The target was the pyocin activator protein PrtN from Alteromonadales.

Target sequence: MSNRIKNQVSTTLQSLKEEFNETLFVRLDRISERYLGMKTATAKRRAGECALPFPVSRLNDSQKSPYVVQLTVLADYIDNRFRADYDEWKKAQYAN

Starting minibinder: SESEELELIEDILLSLMNIMAELAEDRGDEELAEQIREDFQALLEEVEAEEQSVEDAFDALQNIDYSDFSDDDAEFLRNLAKMIIEQAAS

In silico complex, binder last:
């Protein structure tokens, strides 16, 4: 369990670093479709409503600046989402 | 240590390069995006090869030219670099 969790988090973060060229922060609009399943305009609106499943920031007070998310936060979200989906899949096995 | 400080500078430069190029691409300025990537990659190679001192590398970082970007984008980019430095110092 702990060894597998460490490997999954490390693997997810490593994969994201490879995808985003070792960037520590990635713009929300670069990850919204692939990792959130929503169009960039929808993700931006939800970011302004604090309705995304992780924190994002514009790093200033301008509404024109992009939202960014820390790559480690995105990795944690992906791992937690997978864990939640696994748990739901397990519940369905017991219901049968 | 000096190696850890150079690694931090590399992380900042990569993050700035990628986001600056993306901002240029968003406004359709592909020539600026390419110039940004070329300039930052040349600097990254010098830092990666340890051909610059930590002081010189930080000076280069602080002298990055944001004049091709709006005041809002320039402020965002400076704050991004500052946040990375502050997180590494904590």
């Amino acid at each position: 369990m702990s060894n597998r969790i460490k490997n999954q988090v490390s693997t997810t973060l490593q994969s994201l670093k490879e995808e985003f060229n070792e960037t520590l922060f990635v713009r929300l609009d670069r990850i919204s479709e692939r990792y959130l399943g929503m169009k960039t305009a929808t993700a931006k609106r939800r970011a302004g409503e604090c309705a995304l499943p992780f924190p994002v920031s514009r790093l200033n007070d301008s509404q024109k600046s992009p939202y960014v998310v820390q790559l480690t936060v995105l990795a944690d979200y992906i791992d937690n989402r997978f864990r939640a989906d696994y748990d739901e899949w397990k519940k369905a096995q017991y219901a049968n | 240590s000096e190696s850890e400080e150079l690694e931090l500078i590399e992380d900042i430069l990569l993050s700035l390069m990628n986001i600056m190029a993306e901002l240029a691409e968003d406004r359709g300025d592909e020539e600026l995006a390419e110039q940004i990537r070329e300039d930052f990659q040349a600097l990254l190679e010098e830092v990666e090869a340890e051909e610059q001192s930590v002081e010189d590398a930080f000076d280069a970082l602080q002298n990055i030219d944001y004049s091709d970007f709006s005041d809002d984008d320039a402020e965002f980019l400076r704050n991004l670099a500052k946040m990375i430095i502050e997180q590494a110092a904590s």

All structures and binding effects here are predictions, drawn from computer-built interfaces and not from measurements.

## Variant 1: S15N

S15N was predicted to be helpful. In the binder's first helix, Ser15 had hydrogen-bonded to the backbone of target Leu24. Asn15 kept that bond, added one to the backbone of target Phe25 and rested against target Thr23. Its longer amide side chain, both donor and acceptor, probably suited this exposed backbone better. The variant became the incumbent.

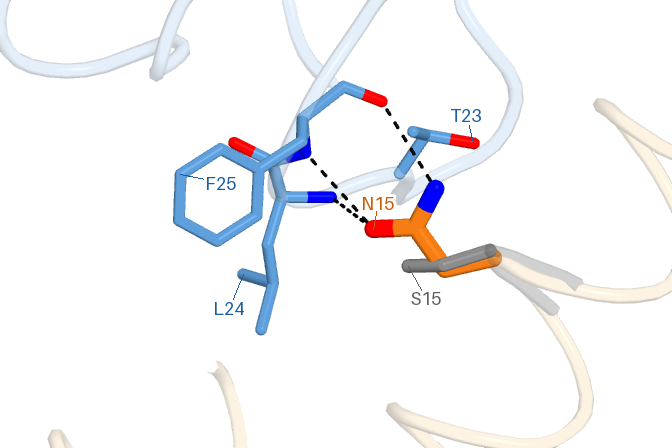
S15N beside target Thr23, Leu24 and Phe25, with the old side chain gray, the new one orange and target residues blue. Each close-up shows one of several predicted models, with close polar atoms joined by dashes; the text counts only contacts that most of the models share.

## Variant 2: I84L

I84L was expected to reduce affinity. Ile84, in the binder's fourth helix, touched target Leu24 and Phe25, whereas leucine reached only Phe25. The two isomers are similarly hydrophobic, so the position of the branch probably mattered. Isoleucine stayed.

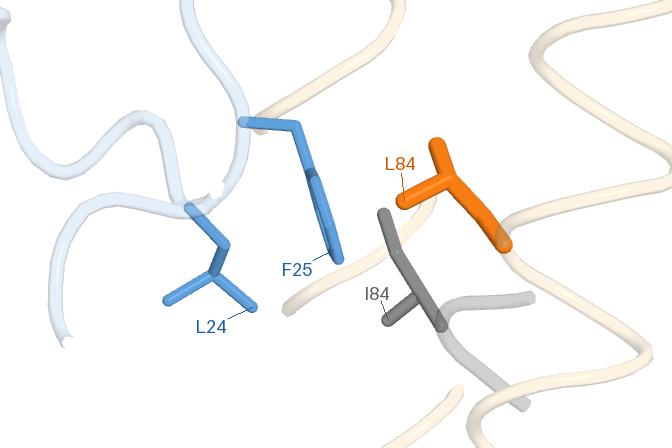
I84L with target Leu24 and Phe25.

## Variant 3: F76Y

The prediction for F76Y was harmful, and it was dropped. Phe76, in the fourth helix, lay against target Arg58, Leu59, Ser65, Pro66 and Val68. Tyrosine reached Asn60 and hydrogen-bonded to the Pro66 backbone, but left Val68. Elsewhere, binder Glu22, Asp72 and Leu80 lost interactions with target Arg27, Ser62 and Phe25, respectively. Accommodating the hydroxyl may have disturbed the wider fit.

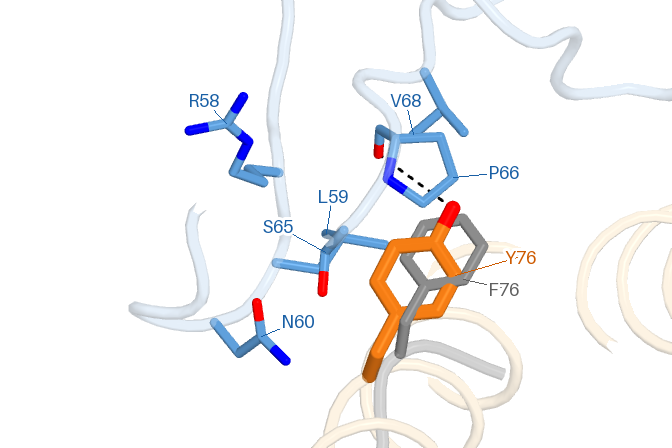
F76Y among target Arg58, Leu59, Asn60, Ser65, Pro66 and Val68.

## Variant 4: E4A

E4A was predicted to be harmless, though it offered no gain and was not kept. Neither glutamate nor alanine made lasting contact with the target from this early position in the first helix.

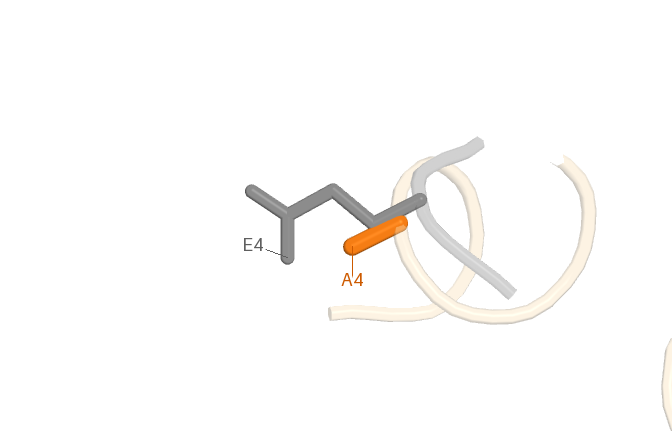
E4A, with no target residue near enough to draw.

## Variant 5: D11G

Affinity was expected to fall with D11G, so Asp11 remained. This first-helix residue had leaned on target Leu24. Glycine, lacking a side chain, lost that contact, and binder Leu14 also parted from target Glu22. Glycine's tendency to loosen helices may have added to the cost.

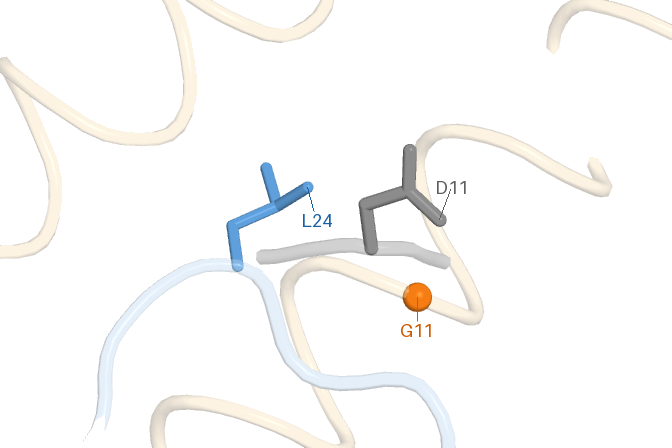
D11G next to target Leu24.

## Variant 6: F76R

F76R was predicted to be very harmful and was discarded. With arginine replacing the binder's ring, no reliable bound arrangement emerged. A flexible, charged side chain was probably a poor match for the nonpolar surface of target Leu59, Pro66 and Val68, especially with the positive Arg58 nearby.

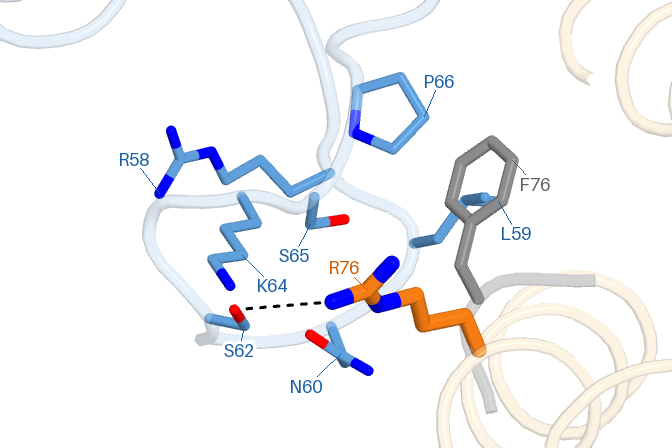
F76R near target Arg58, Leu59, Lys64 and Pro66.

## Variant 7: E22R

A large loss of affinity was expected from E22R. The binder's Glu22, in the first helix, had formed salt bridges with target Arg27 and Arg30. The variant could not be placed on the target with confidence, plausibly because charge reversal turned attraction into repulsion. Glutamate was retained.

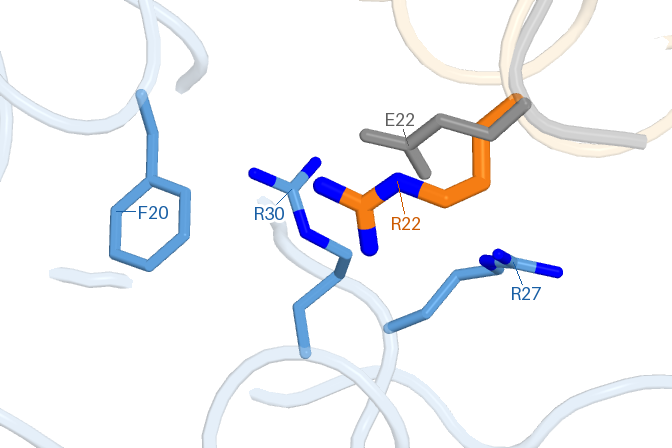
E22R overlaid on the incumbent's bound position, with target Phe20, Arg27 and Arg30.

## Variant 8: L80F

L80F was set aside as very harmful in the predictions. Leu80, in the fourth helix, nestled against target Phe25 and Leu59, but phenylalanine left the binding mode uncertain. Although also hydrophobic, the rigid ring was probably too bulky for that space.

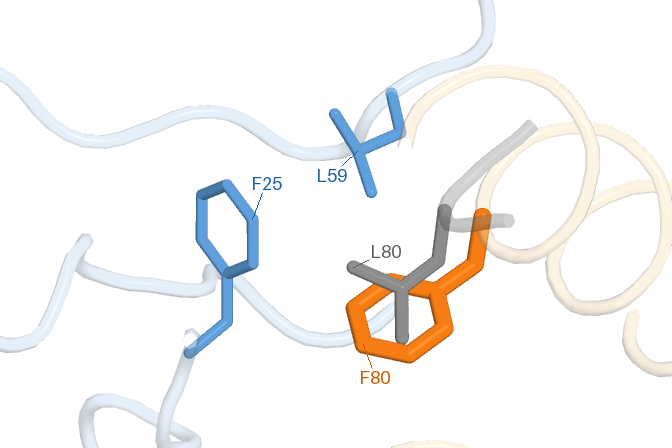
L80F with target Phe25 and Leu59.

## Variant 9: E75D

E75D was expected to leave affinity about the same, and the incumbent stood. Glu75, in the fourth helix, lay against target Asn60, which the shorter aspartate only grazed. That contact apparently contributed little.

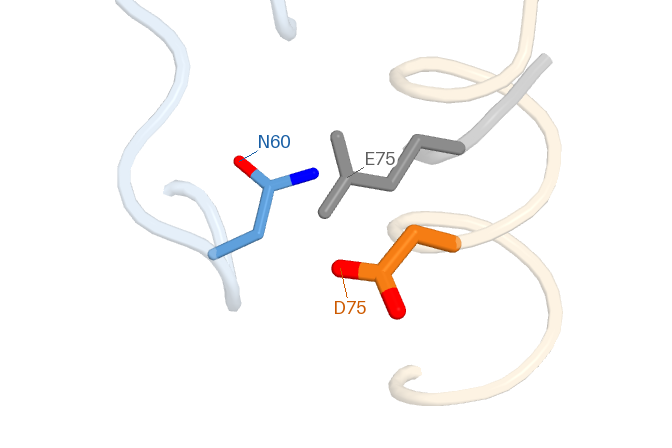
E75D beside target Asn60.

## Variant 10: L14R

L14R was expected to enhance affinity and joined S15N in a new incumbent. Leu14, in the first helix, had touched target Asn21 and Glu22. Arginine kept only the Glu22 contact, while binder Asn18 gained a hydrogen bond to target Asn21. A positive side chain plausibly suited this polar, acidic loop better than leucine, although no salt bridge appeared.

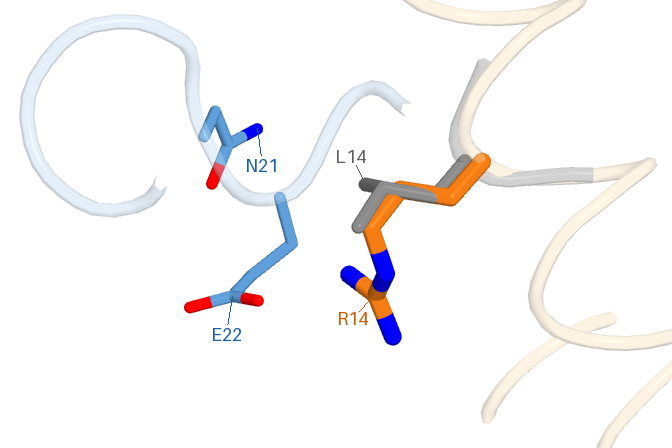
L14R with target Asn21 and Glu22.

## Variant 11: F76Y

On the updated incumbent, F76Y was predicted to be very harmful and was rejected again. Tyrosine once more bonded to the target's Pro66 backbone and gave up Val68. Binder Gln87 gained contacts with target Phe25 and Gln70, but binder Asp11 left target Leu24, and binder Asn18 lost its hydrogen bonds to target Asn21 and Thr23. In both backgrounds, a new local hydrogen bond came with losses elsewhere.

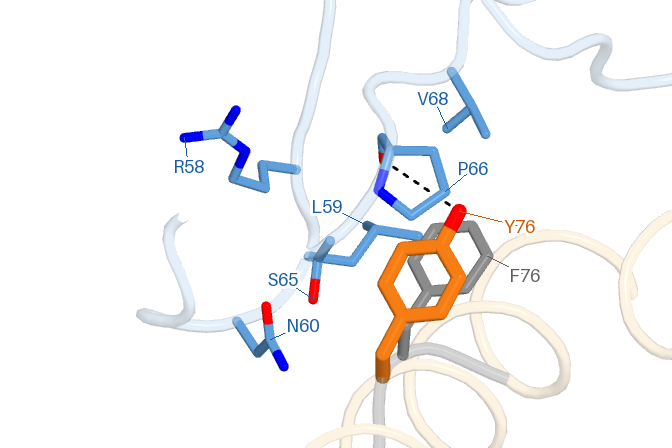
F76Y in the updated binder, among target Arg58, Leu59, Asn60, Ser65, Pro66 and Val68.

## Variant 12: D11E

D11E was predicted to be harmful and was not adopted. Glutamate preserved both the binder's negative charge and its contact with target Leu24, so the contacts did not explain the decline.

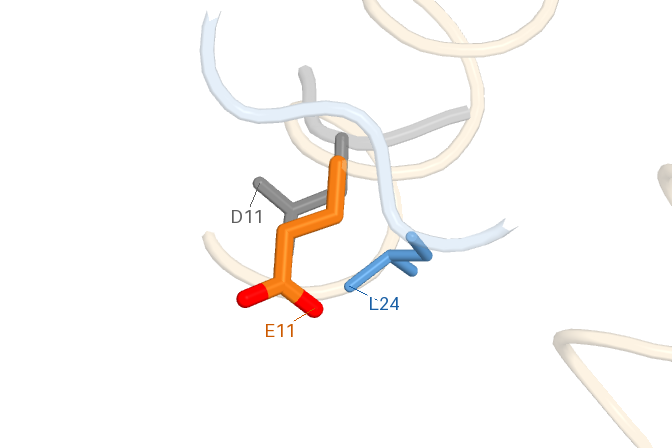
D11E next to target Leu24.

## Variant 13: L23F

With L23F, affinity was expected to improve. The binder's Leu23, in the first helix, had only brushed target Arg27. Phenylalanine instead settled against target Pro66, while binder Ile19 lost its contact with target Arg27. Aromatic rings often stack well on proline, which may explain the net gain. The mutation was carried forward with S15N and L14R.

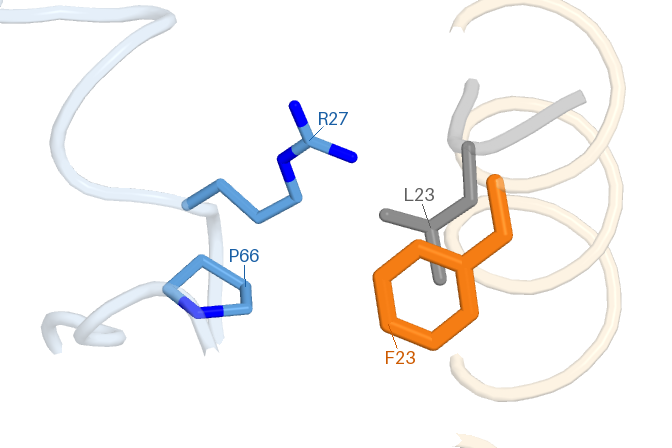
L23F with target Arg27 and Pro66.

## Variant 14: M83L

M83L was predicted to be harmless but no better, so methionine stayed. Met83, in the fourth helix, spanned target Phe25 and Leu59. Leucine touched only Phe25, while binder Ile19 regained target Arg27. The site seemed to tolerate either nonpolar side chain.

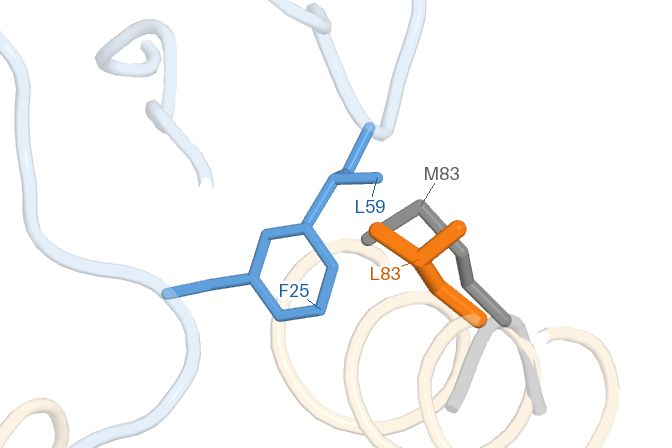
M83L with target Phe25 and Leu59.

## Variant 15: D26R

D26R was expected to reduce affinity sharply and was discarded. The binder's Asp26, in the first helix, had a salt bridge to target Arg27, and the arginine variant yielded no dependable complex. As with E22R, a positive charge facing this basic patch was the likely cause.

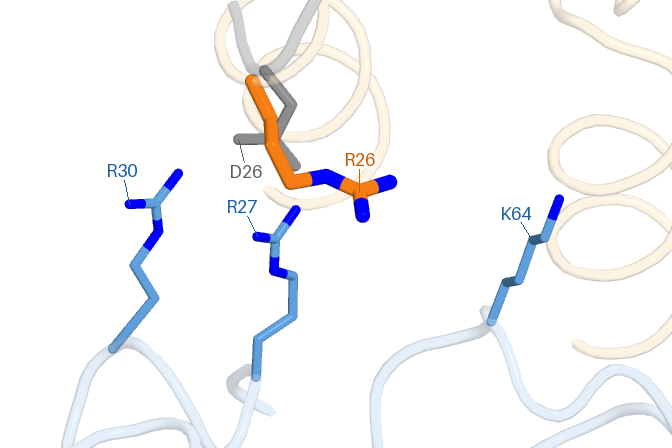
D26R overlaid on the incumbent's bound position, with target Arg27, Arg30 and Lys64.

## Variant 16: D11F

The prediction for D11F was very harmful, leaving the incumbent unchanged. Aspartate had touched target Leu24, and a ring might seem a natural partner for leucine, yet no convincing bound structure resulted. With glycine and glutamate also faring worse, the binder's position 11 seemed to favor a short side chain over a larger one or none.

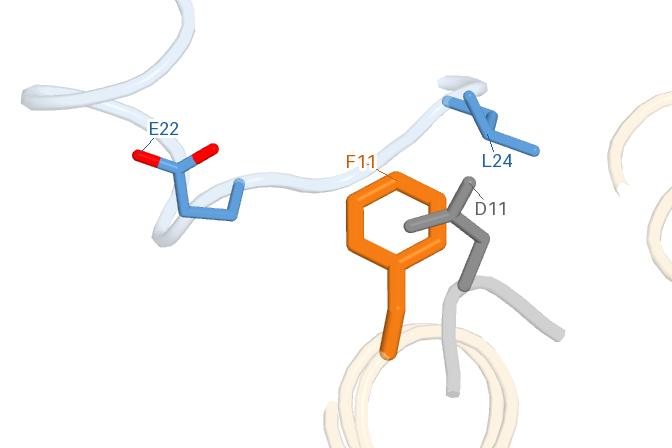
D11F near target Glu22 and Leu24.

## Variant 17: I84L

Retested on the current incumbent, I84L was expected to reduce affinity greatly and was not kept. This time leucine touched both target Leu24 and Phe25, so losing Leu24 could not explain both results. Binder Phe76 left target Val68, however, and binder Asp11 came close to the like-charged target Glu22. Leucine's different shape may have shifted how the binder sat.

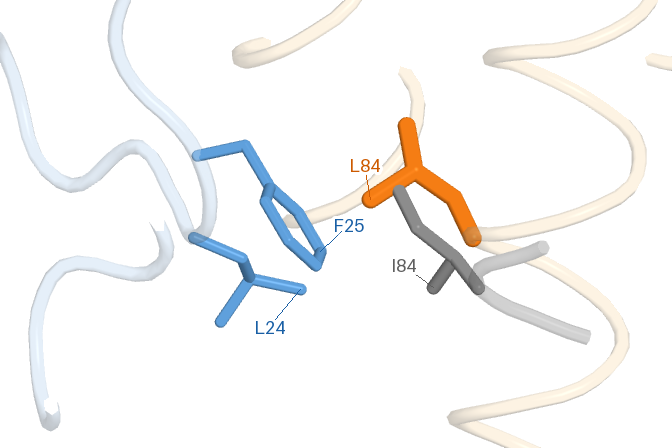
I84L in the updated binder, with target Leu24 and Phe25.

## The best design and its interface

The best design carried L14R/S15N/L23F. It was predicted to bind far better than the starting minibinder, with a confidently modelled interface.

Final sequence: SESEELELIEDILRNLMNIMAEFAEDRGDEELAEQIREDFQALLEEVEAEEQSVEDAFDALQNIDYSDFSDDDAEFLRNLAKMIIEQAAS

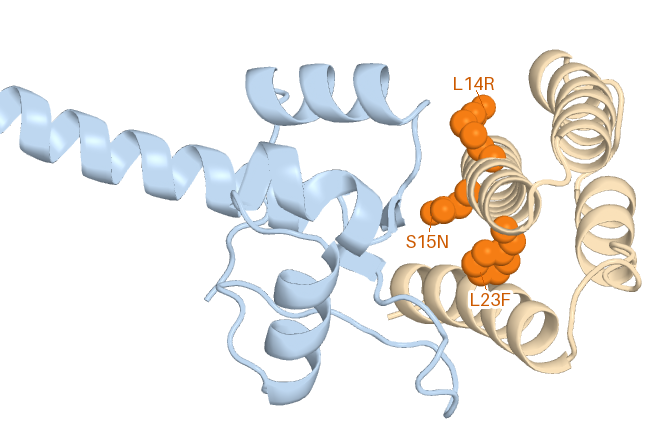
The final complex, with the target pale blue, the binder pale orange and the side chains that differ from the start as orange spheres.

Along the binder's first helix, the predictions favored polar residues facing the target stretch from Asn21 to Phe25: a short Asp11 against Leu24, Arg14 beside Glu22, and Asn15 bonding to the backbone, with Asn18 bonding to Asn21 and Thr23. Farther along, they favored acidic binder residues at 22 and 26, facing the target's Arg27 and Arg30 patch, and an aromatic ring at 23 against target Pro66.

In the fourth helix, they favored closely fitted nonpolar side chains: Phe76 against target Leu59, Pro66 and Val68, Leu80 against target Phe25 and Leu59, and Ile84 against target Leu24 and Phe25. Binder Asp72, Asn79 and Gln87 supplied surrounding hydrogen bonds, though their importance went untested. Positions 4, 75 and 83 tolerated the mutations tried.

The binder changes to avoid, by these predictions, were a positive charge at 22 or 26, a hydroxyl or charge at 76, a bulky ring at 80, leucine at 84, and removing or enlarging the side chain at 11.